The site on this target, a DIX domain-containing protein from Spirotrichea, poses a mixed chemical problem: a binder must cover nonpolar side chains on strands, loops and a helix while accommodating the charges and backbone groups among them.

Target sequence: MSGSAFTLVFYYIPEDKDDLKIPNAYAIPKDVNEITLNDIESFFPFKEKFHFRFQFQHGDQVVWLDLNKKNVKVPQYKNKIIMKVSREVKKDLEKDLSSHSDHPDKATESLFNL

Starting helical minibinder: SLSRAEKKRIFMDLFLEVWAALVREPGATPVEVVRRFLARGGLSPEQRKSLQEIYIILRSAPIRAQLARMSPGELREWVSQQADIFLDIEEQ

Predicted starting complex, target first:
Amino acid sequence: MSGSAFTLVFYYIPEDKDDLKIPNAYAIPKDVNEITLNDIESFFPFKEKFHFRFQFQHGDQVVWLDLNKKNVKVPQYKNKIIMKVSREVKKDLEKDLSSHSDHPDKATESLFNL
Amino acid sequence: SLSRAEKKRIFMDLFLEVWAALVREPGATPVEVVRRFLARGGLSPEQRKSLQEIYIILRSAPIRAQLARMSPGELREWVSQQADIFLDIEEQ
């Protein structure tokens, strides 16, 4: 019961200049095989509108897969969920995260001088 | 150049050390604890990278709540899985 109920989901936001080699993460309290796009969006730590693409193995290539249906289970790559997340907010309404030190990206910058 | 096994050992050792500090100090935050580890100085690039990855995980209150329920064996296995995930991503 305890350890199996949570999945770390990894993401990278290119507009935030995130490093693909050190992805961000957040938790969804579901088994990795049961996570849907709706879960991805519901638990995502930012409230803006985002477009999510999922790392997926297609033949010999690793690609970023779009999903359009909320109830579809999201693709996995090597038993993990890795996303490229694009901001859809026009203008600088990507909310003012900079005023809160507990925002994941802001605290990371403070700690690691990024 | 460090091997995958050495990178994994570094990650796991640091993770468990940071977690132990959080457990010992009720009320301490992940930011405060990681800041102390960074303030030690003399960190290798791999150690610094591992601390960043560890912070990304441990800043999640739901994850910390889950880890607090694990036995030591369950915790070590879970941390090993996260190390493998980060190393897989790095090697892509």

All structures and effects on binding are computed predictions, not measurements. Each variant mutates the template, the best design so far.

## Variant 1

With glutamate in place of Val31 and arginine in place of Glu77, the binder is predicted to bind far more avidly than the starting template. Glu31, in helix 2, keeps valine's contact with target Leu111, while position 77 still has no steady partner. Binder Gln66 gains a hydrogen bond to the target's Phe6 backbone, but the contacts hardly explain so large an effect. Both mutations are kept.

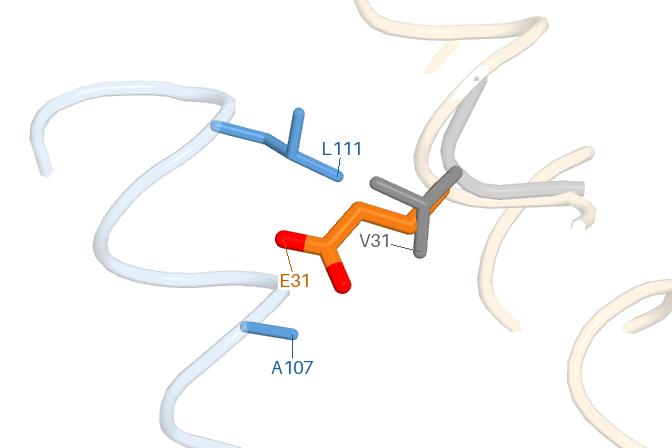
Glutamate in place of Val31 near target Ala107 and Leu111, with the old side chain gray, the new one orange and the target blue. In every panel, a dashed line is a polar contact in that particular model; only those that persist from model to model count as bonds in the text.

## Variant 2

Arginine in place of Ser60 and tyrosine in place of Gln82 may well tighten binding, by prediction. Both original residues only graze the target. In a shifted pose, the loop residue Arg60 hydrogen-bonds to target Asn24 and the Ile22 and Pro23 backbone. Tyr82, in helix 5, lies against target Leu8, Phe10, Pro23 and Ala25 and hydrogen-bonds to the Pro23 backbone. Either longer side chain could help, and both are kept.

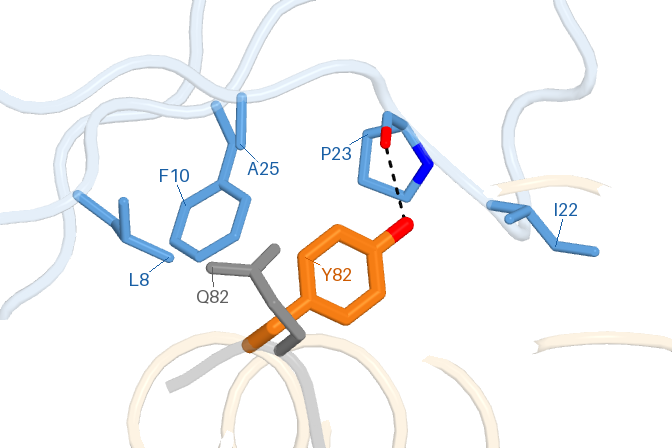
Tyrosine in place of Gln82 by target Leu8, Phe10, Pro23 and Ala25, with the old binder overlaid on the new pose.

## Variant 3

With glutamine in place of Ile57, aspartate in place of Gln66 and serine in place of Arg77, the predicted hold is far looser than the template's. In the template, Ile57 grazes target Ile22, Gln66 meets Tyr26, and Arg77 now reaches Gly3 and Ser4. The variant has no reliable pose to explain the loss, and the template stands.

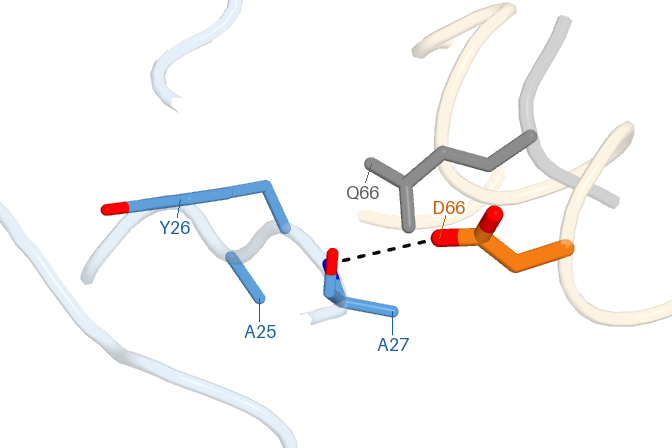
Aspartate in place of Gln66, with target Ala25, Tyr26 and Ala27.

## Variant 4

The binder with glutamine in place of Arg59 is expected to bind more avidly than the template. This helix 3 position gives up a salt bridge with target Asp105 and a hydrogen bond to Thr108 and gains nothing steady. The contacts leave the improvement unexplained, but the mutation is kept.

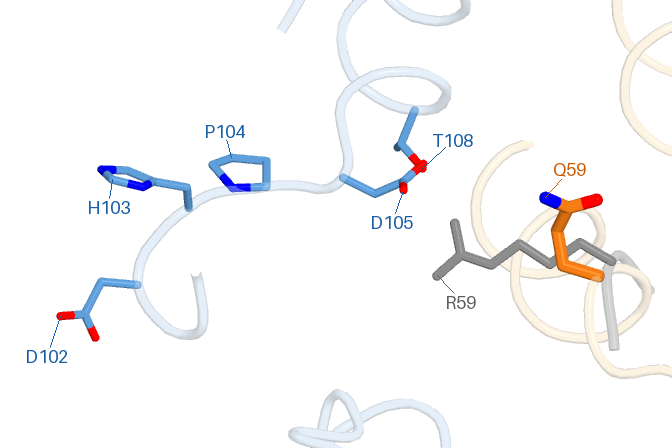
Glutamine in place of Arg59 near target Asp105 and Thr108.

## Variant 5

Serine in place of Leu38, glutamine in place of Phe86 and alanine in place of Ile89 are together predicted to bind less tightly. Ser38 loses leucine's contacts with target Leu111 and Phe112, Ala89 loses isoleucine's with Lys21 and Pro23, and position 86 remains marginal. Reduced nonpolar coverage is a likely cause. The template stands.

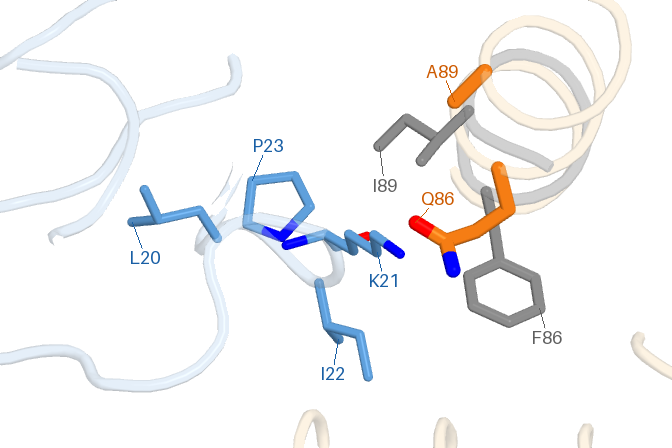
Alanine in place of Ile89 and glutamine in place of Phe86 near target Lys21, Ile22 and Pro23.

## Variant 6

With glutamate in place of Ile56, glutamate in place of Gly73 and phenylalanine in place of Ile85, the computed hold is firmer. Phe85 retains target Phe10 and Ile82 and trades Lys80 for Pro23, a nonpolar setting that plausibly suits a ring. Glu56 still touches target Ile22, despite the like charge of nearby Asp19, and position 73 remains without a steady partner. Credit cannot be divided, and all three are kept.

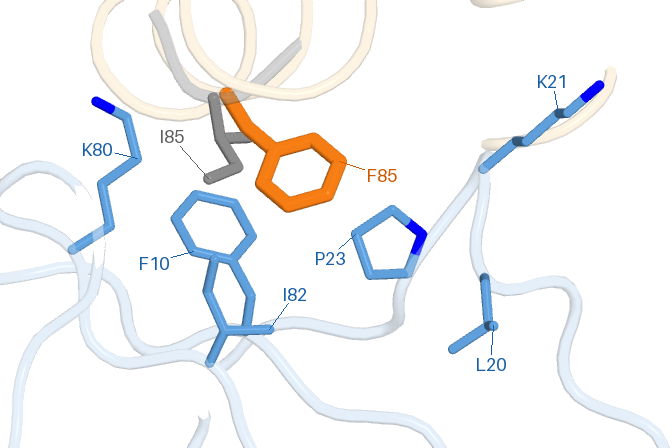
Phenylalanine in place of Ile85 by target Phe10, Pro23, Lys80 and Ile82.

## Variant 7

The binder with tyrosine in place of Arg77, histidine in place of Tyr82 and methionine in place of Phe86 is expected to bind less avidly. Tyr77 touches target Phe6 but lacks the hydrogen bond arginine now makes to its backbone. His82 keeps the Pro23 hydrogen bond but loses Leu8 and Ala25, suggesting that the smaller ring covers too little. Position 86 trades target Ile22 for Pro23. None is kept.

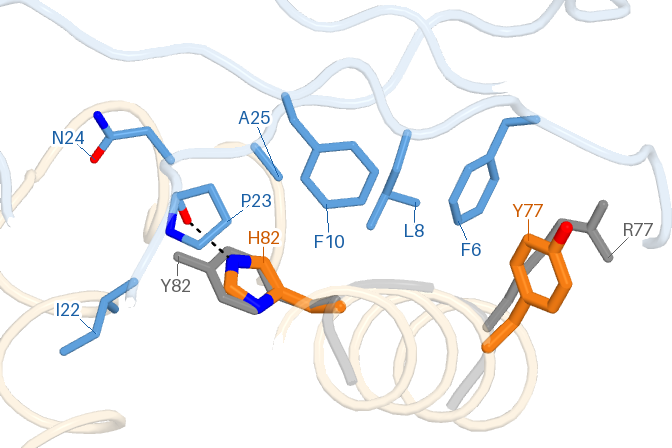
Histidine in place of Tyr82 and tyrosine in place of Arg77 near target Phe6, Leu8, Phe10 and Pro23.

## Variant 8

Taken alone, phenylalanine in place of Arg48 may well weaken predicted binding. Both residues contact target Phe112 from helix 3, so the ring adds no partner. Binder Ile89 loses target Tyr77, Lys78 and Lys80, but the local contacts do not explain why. Arg48 stays.

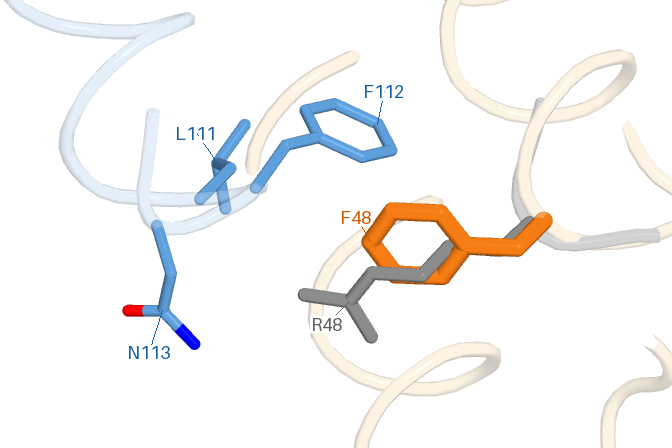
Phenylalanine in place of Arg48 beside target Phe112.

## Variant 9

With methionine in place of Gln66, isoleucine in place of Glu73 and glutamate in place of Asp88, the modelled hold is far looser. Methionine cannot reproduce the hydrogen bond Gln66 now makes from helix 4 to the target's Ala25 backbone. The longer Glu88 moves the salt bridge from target Lys80 to Lys78, while position 73 stays unengaged. Either polar change could matter, and the template stands.

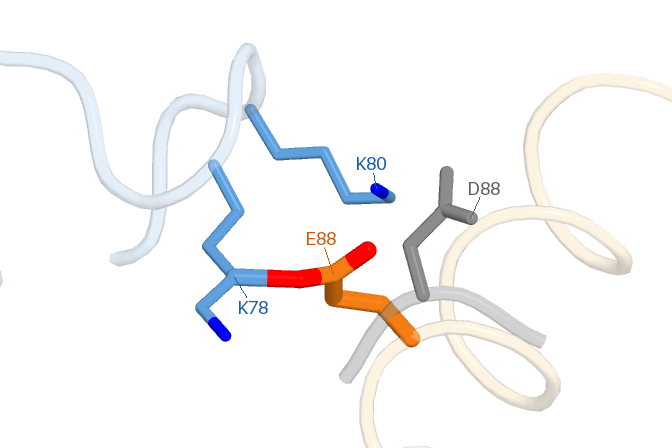
Glutamate in place of Asp88 near target Lys78 and Lys80.

## Variant 10

The binder with arginine in place of Tyr55 is predicted to bind about as avidly as the template. Tyrosine rests against target Thr108, Leu111 and Phe112, whereas arginine finds no steady partner, and helix 2 also sheds contacts. The contacts do not explain this tolerance. Tyr55 stays.

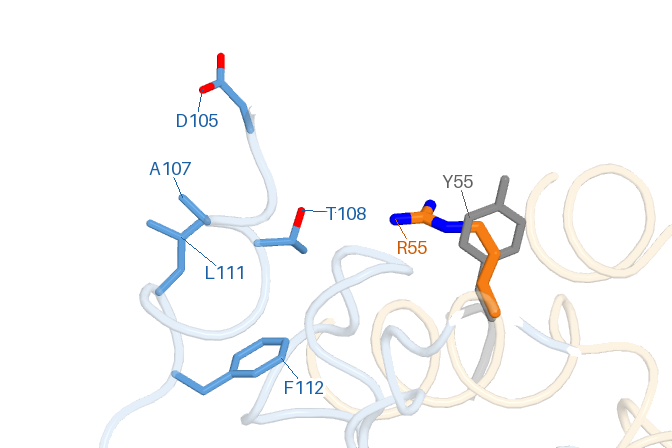
Arginine in place of Tyr55 near target Thr108, Leu111 and Phe112.

## Variant 11

Glutamate in place of Arg35 and methionine in place of Glu74 are together predicted to bind less tightly. Position 74 touches target Phe6 either way, but Glu35 loses Leu111, perhaps because it lacks arginine's reach. Binder Arg60 also loses its hydrogen bond to Pro23. Neither mutation is kept.

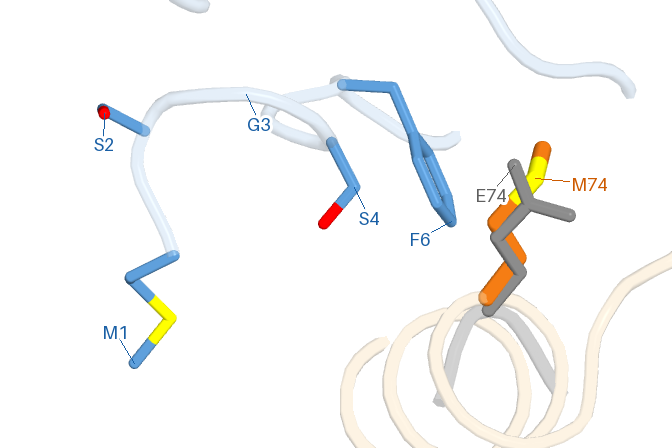
Methionine in place of Glu74 near target Ser4 and Phe6.

## Variant 12

With isoleucine in place of Glu53 and serine in place of Trp78, the predicted hold is far looser. Ile53 only grazes target Ile22, which glutamate contacts, and serine scarcely reaches Phe6 and Leu8, which tryptophan covers. Binder Arg77 and Tyr82 lose their hydrogen bonds to the target backbone, suggesting that the large ring helps seat helix 5. The template stands.

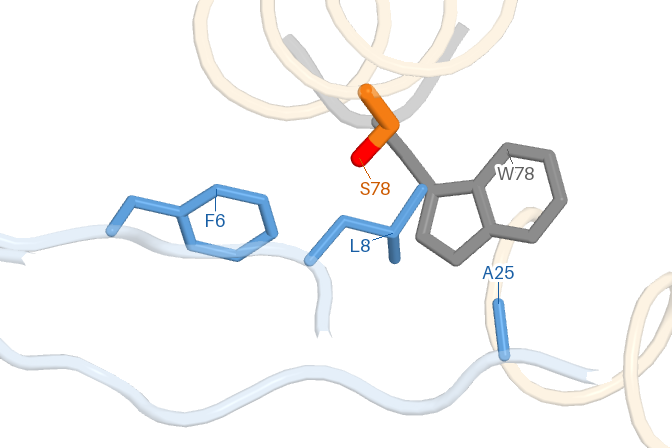
Serine in place of Trp78 near target Phe6 and Leu8.

## Variant 13

The binder with tyrosine in place of Arg35, lysine in place of Arg48 and glycine in place of Gln52 is expected to bind less avidly. Position 35 loses target Leu111, position 48 loses Phe112, and position 52 loses Thr108 and Phe112. Glycine may also destabilize helix 3. None is kept.

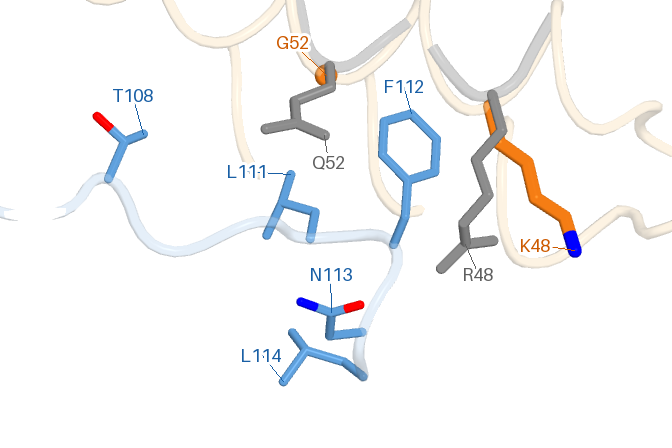
Lysine in place of Arg48 and glycine in place of Gln52 near target Thr108 and Phe112.

## Variant 14

Asparagine in place of Glu31 and leucine in place of Arg60 may well loosen predicted binding. Position 31 loses only glancing contacts with target Ala107 and Leu111. Leu60 still touches Asn24, but its nonpolar side chain cannot hydrogen-bond to the Ile22 and Pro23 backbone, probably the greater cost. The template stands.

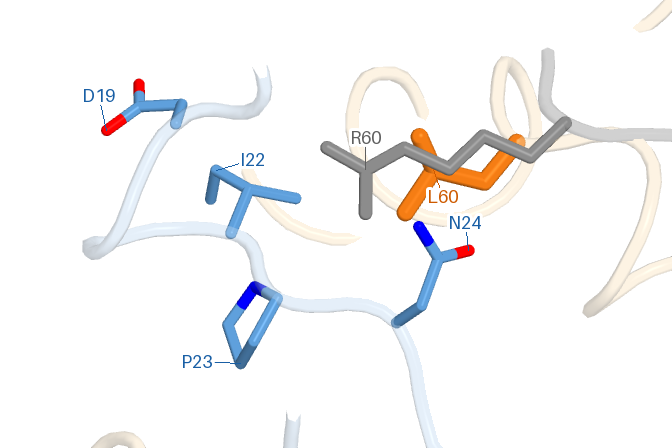
Leucine in place of Arg60 near target Ile22, Pro23 and Asn24.

## Variant 15

With phenylalanine in place of Arg35 and tyrosine in place of Gln92, the computed hold is looser. Like glutamate and tyrosine before it, Phe35 misses target Leu111. The terminal Tyr92 only brushes Lys78, which glutamine contacts, so neither ring appears to fit. Neither is kept.

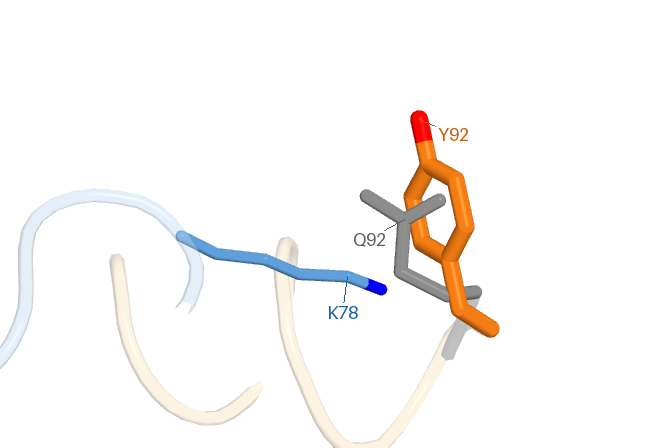
Tyrosine in place of Gln92 near target Lys78.

## Variant 16

The binder with aspartate in place of Glu56 and tyrosine in place of Phe86 is predicted to bind less avidly. Asp56 keeps target Ile22 and no longer crowds Asp19, but Tyr86 leaves Ile22 and merely skims Lys21. That loss, or aspartate's poorer helix propensity, may outweigh any reduced repulsion. The template stands.

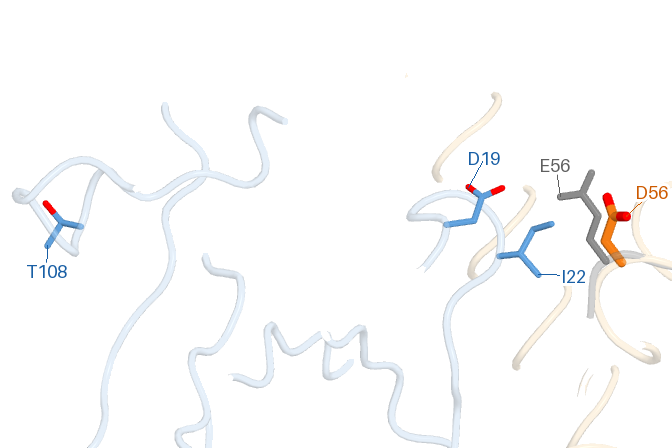
Aspartate in place of Glu56 near target Asp19 and Ile22.

## What the target wants

Variant 6 is the best design overall, predicted to bind far more tightly than the start. It carries Glu31, Glu56, Gln59, Arg60, Glu73, Arg77, Tyr82 and Phe85.

Final sequence: SLSRAEKKRIFMDLFLEVWAALVREPGATPEEVVRRFLARGGLSPEQRKSLQEIYEILQRAPIRAQLARMSPEELRRWVSQYADFFLDIEEQ

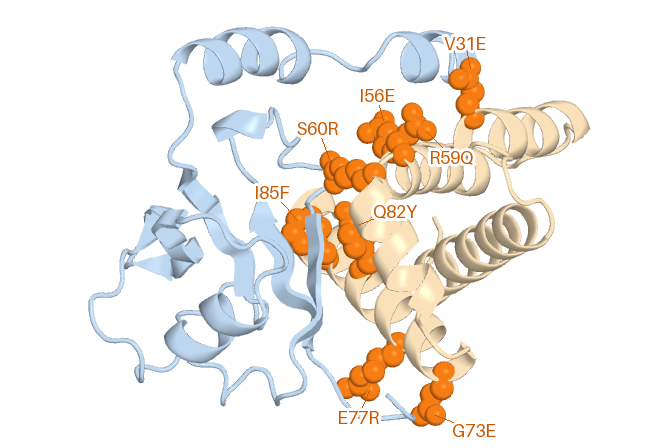
The final complex, with the target pale blue, the binder pale orange and mutated side chains as orange spheres.

The predictions favor large aromatic residues at binder positions 78, 82 and 85, covering target Phe6, Leu8, Phe10 and Pro23, with nonpolar Phe86 and Ile89 alongside. They favor hydrogen-bonding side chains at 60, 66 and 77 that reach the target backbone, and aspartate at 88 opposite target Lys80. Against target Leu111 and Phe112, they favor binder Leu38 and the long side chains of Arg35, Arg48 and Gln52. Most of these preferences are inferred from combined mutations.

The predictions argue against shrinking the nonpolar anchors, replacing the backbone-binding residues with hydrophobic ones, or adding rings at 35, 48 and 92. Not every contact needs preserving: Tyr55 tolerates arginine, and position 59 fares better as glutamine than as a salt-bridging arginine.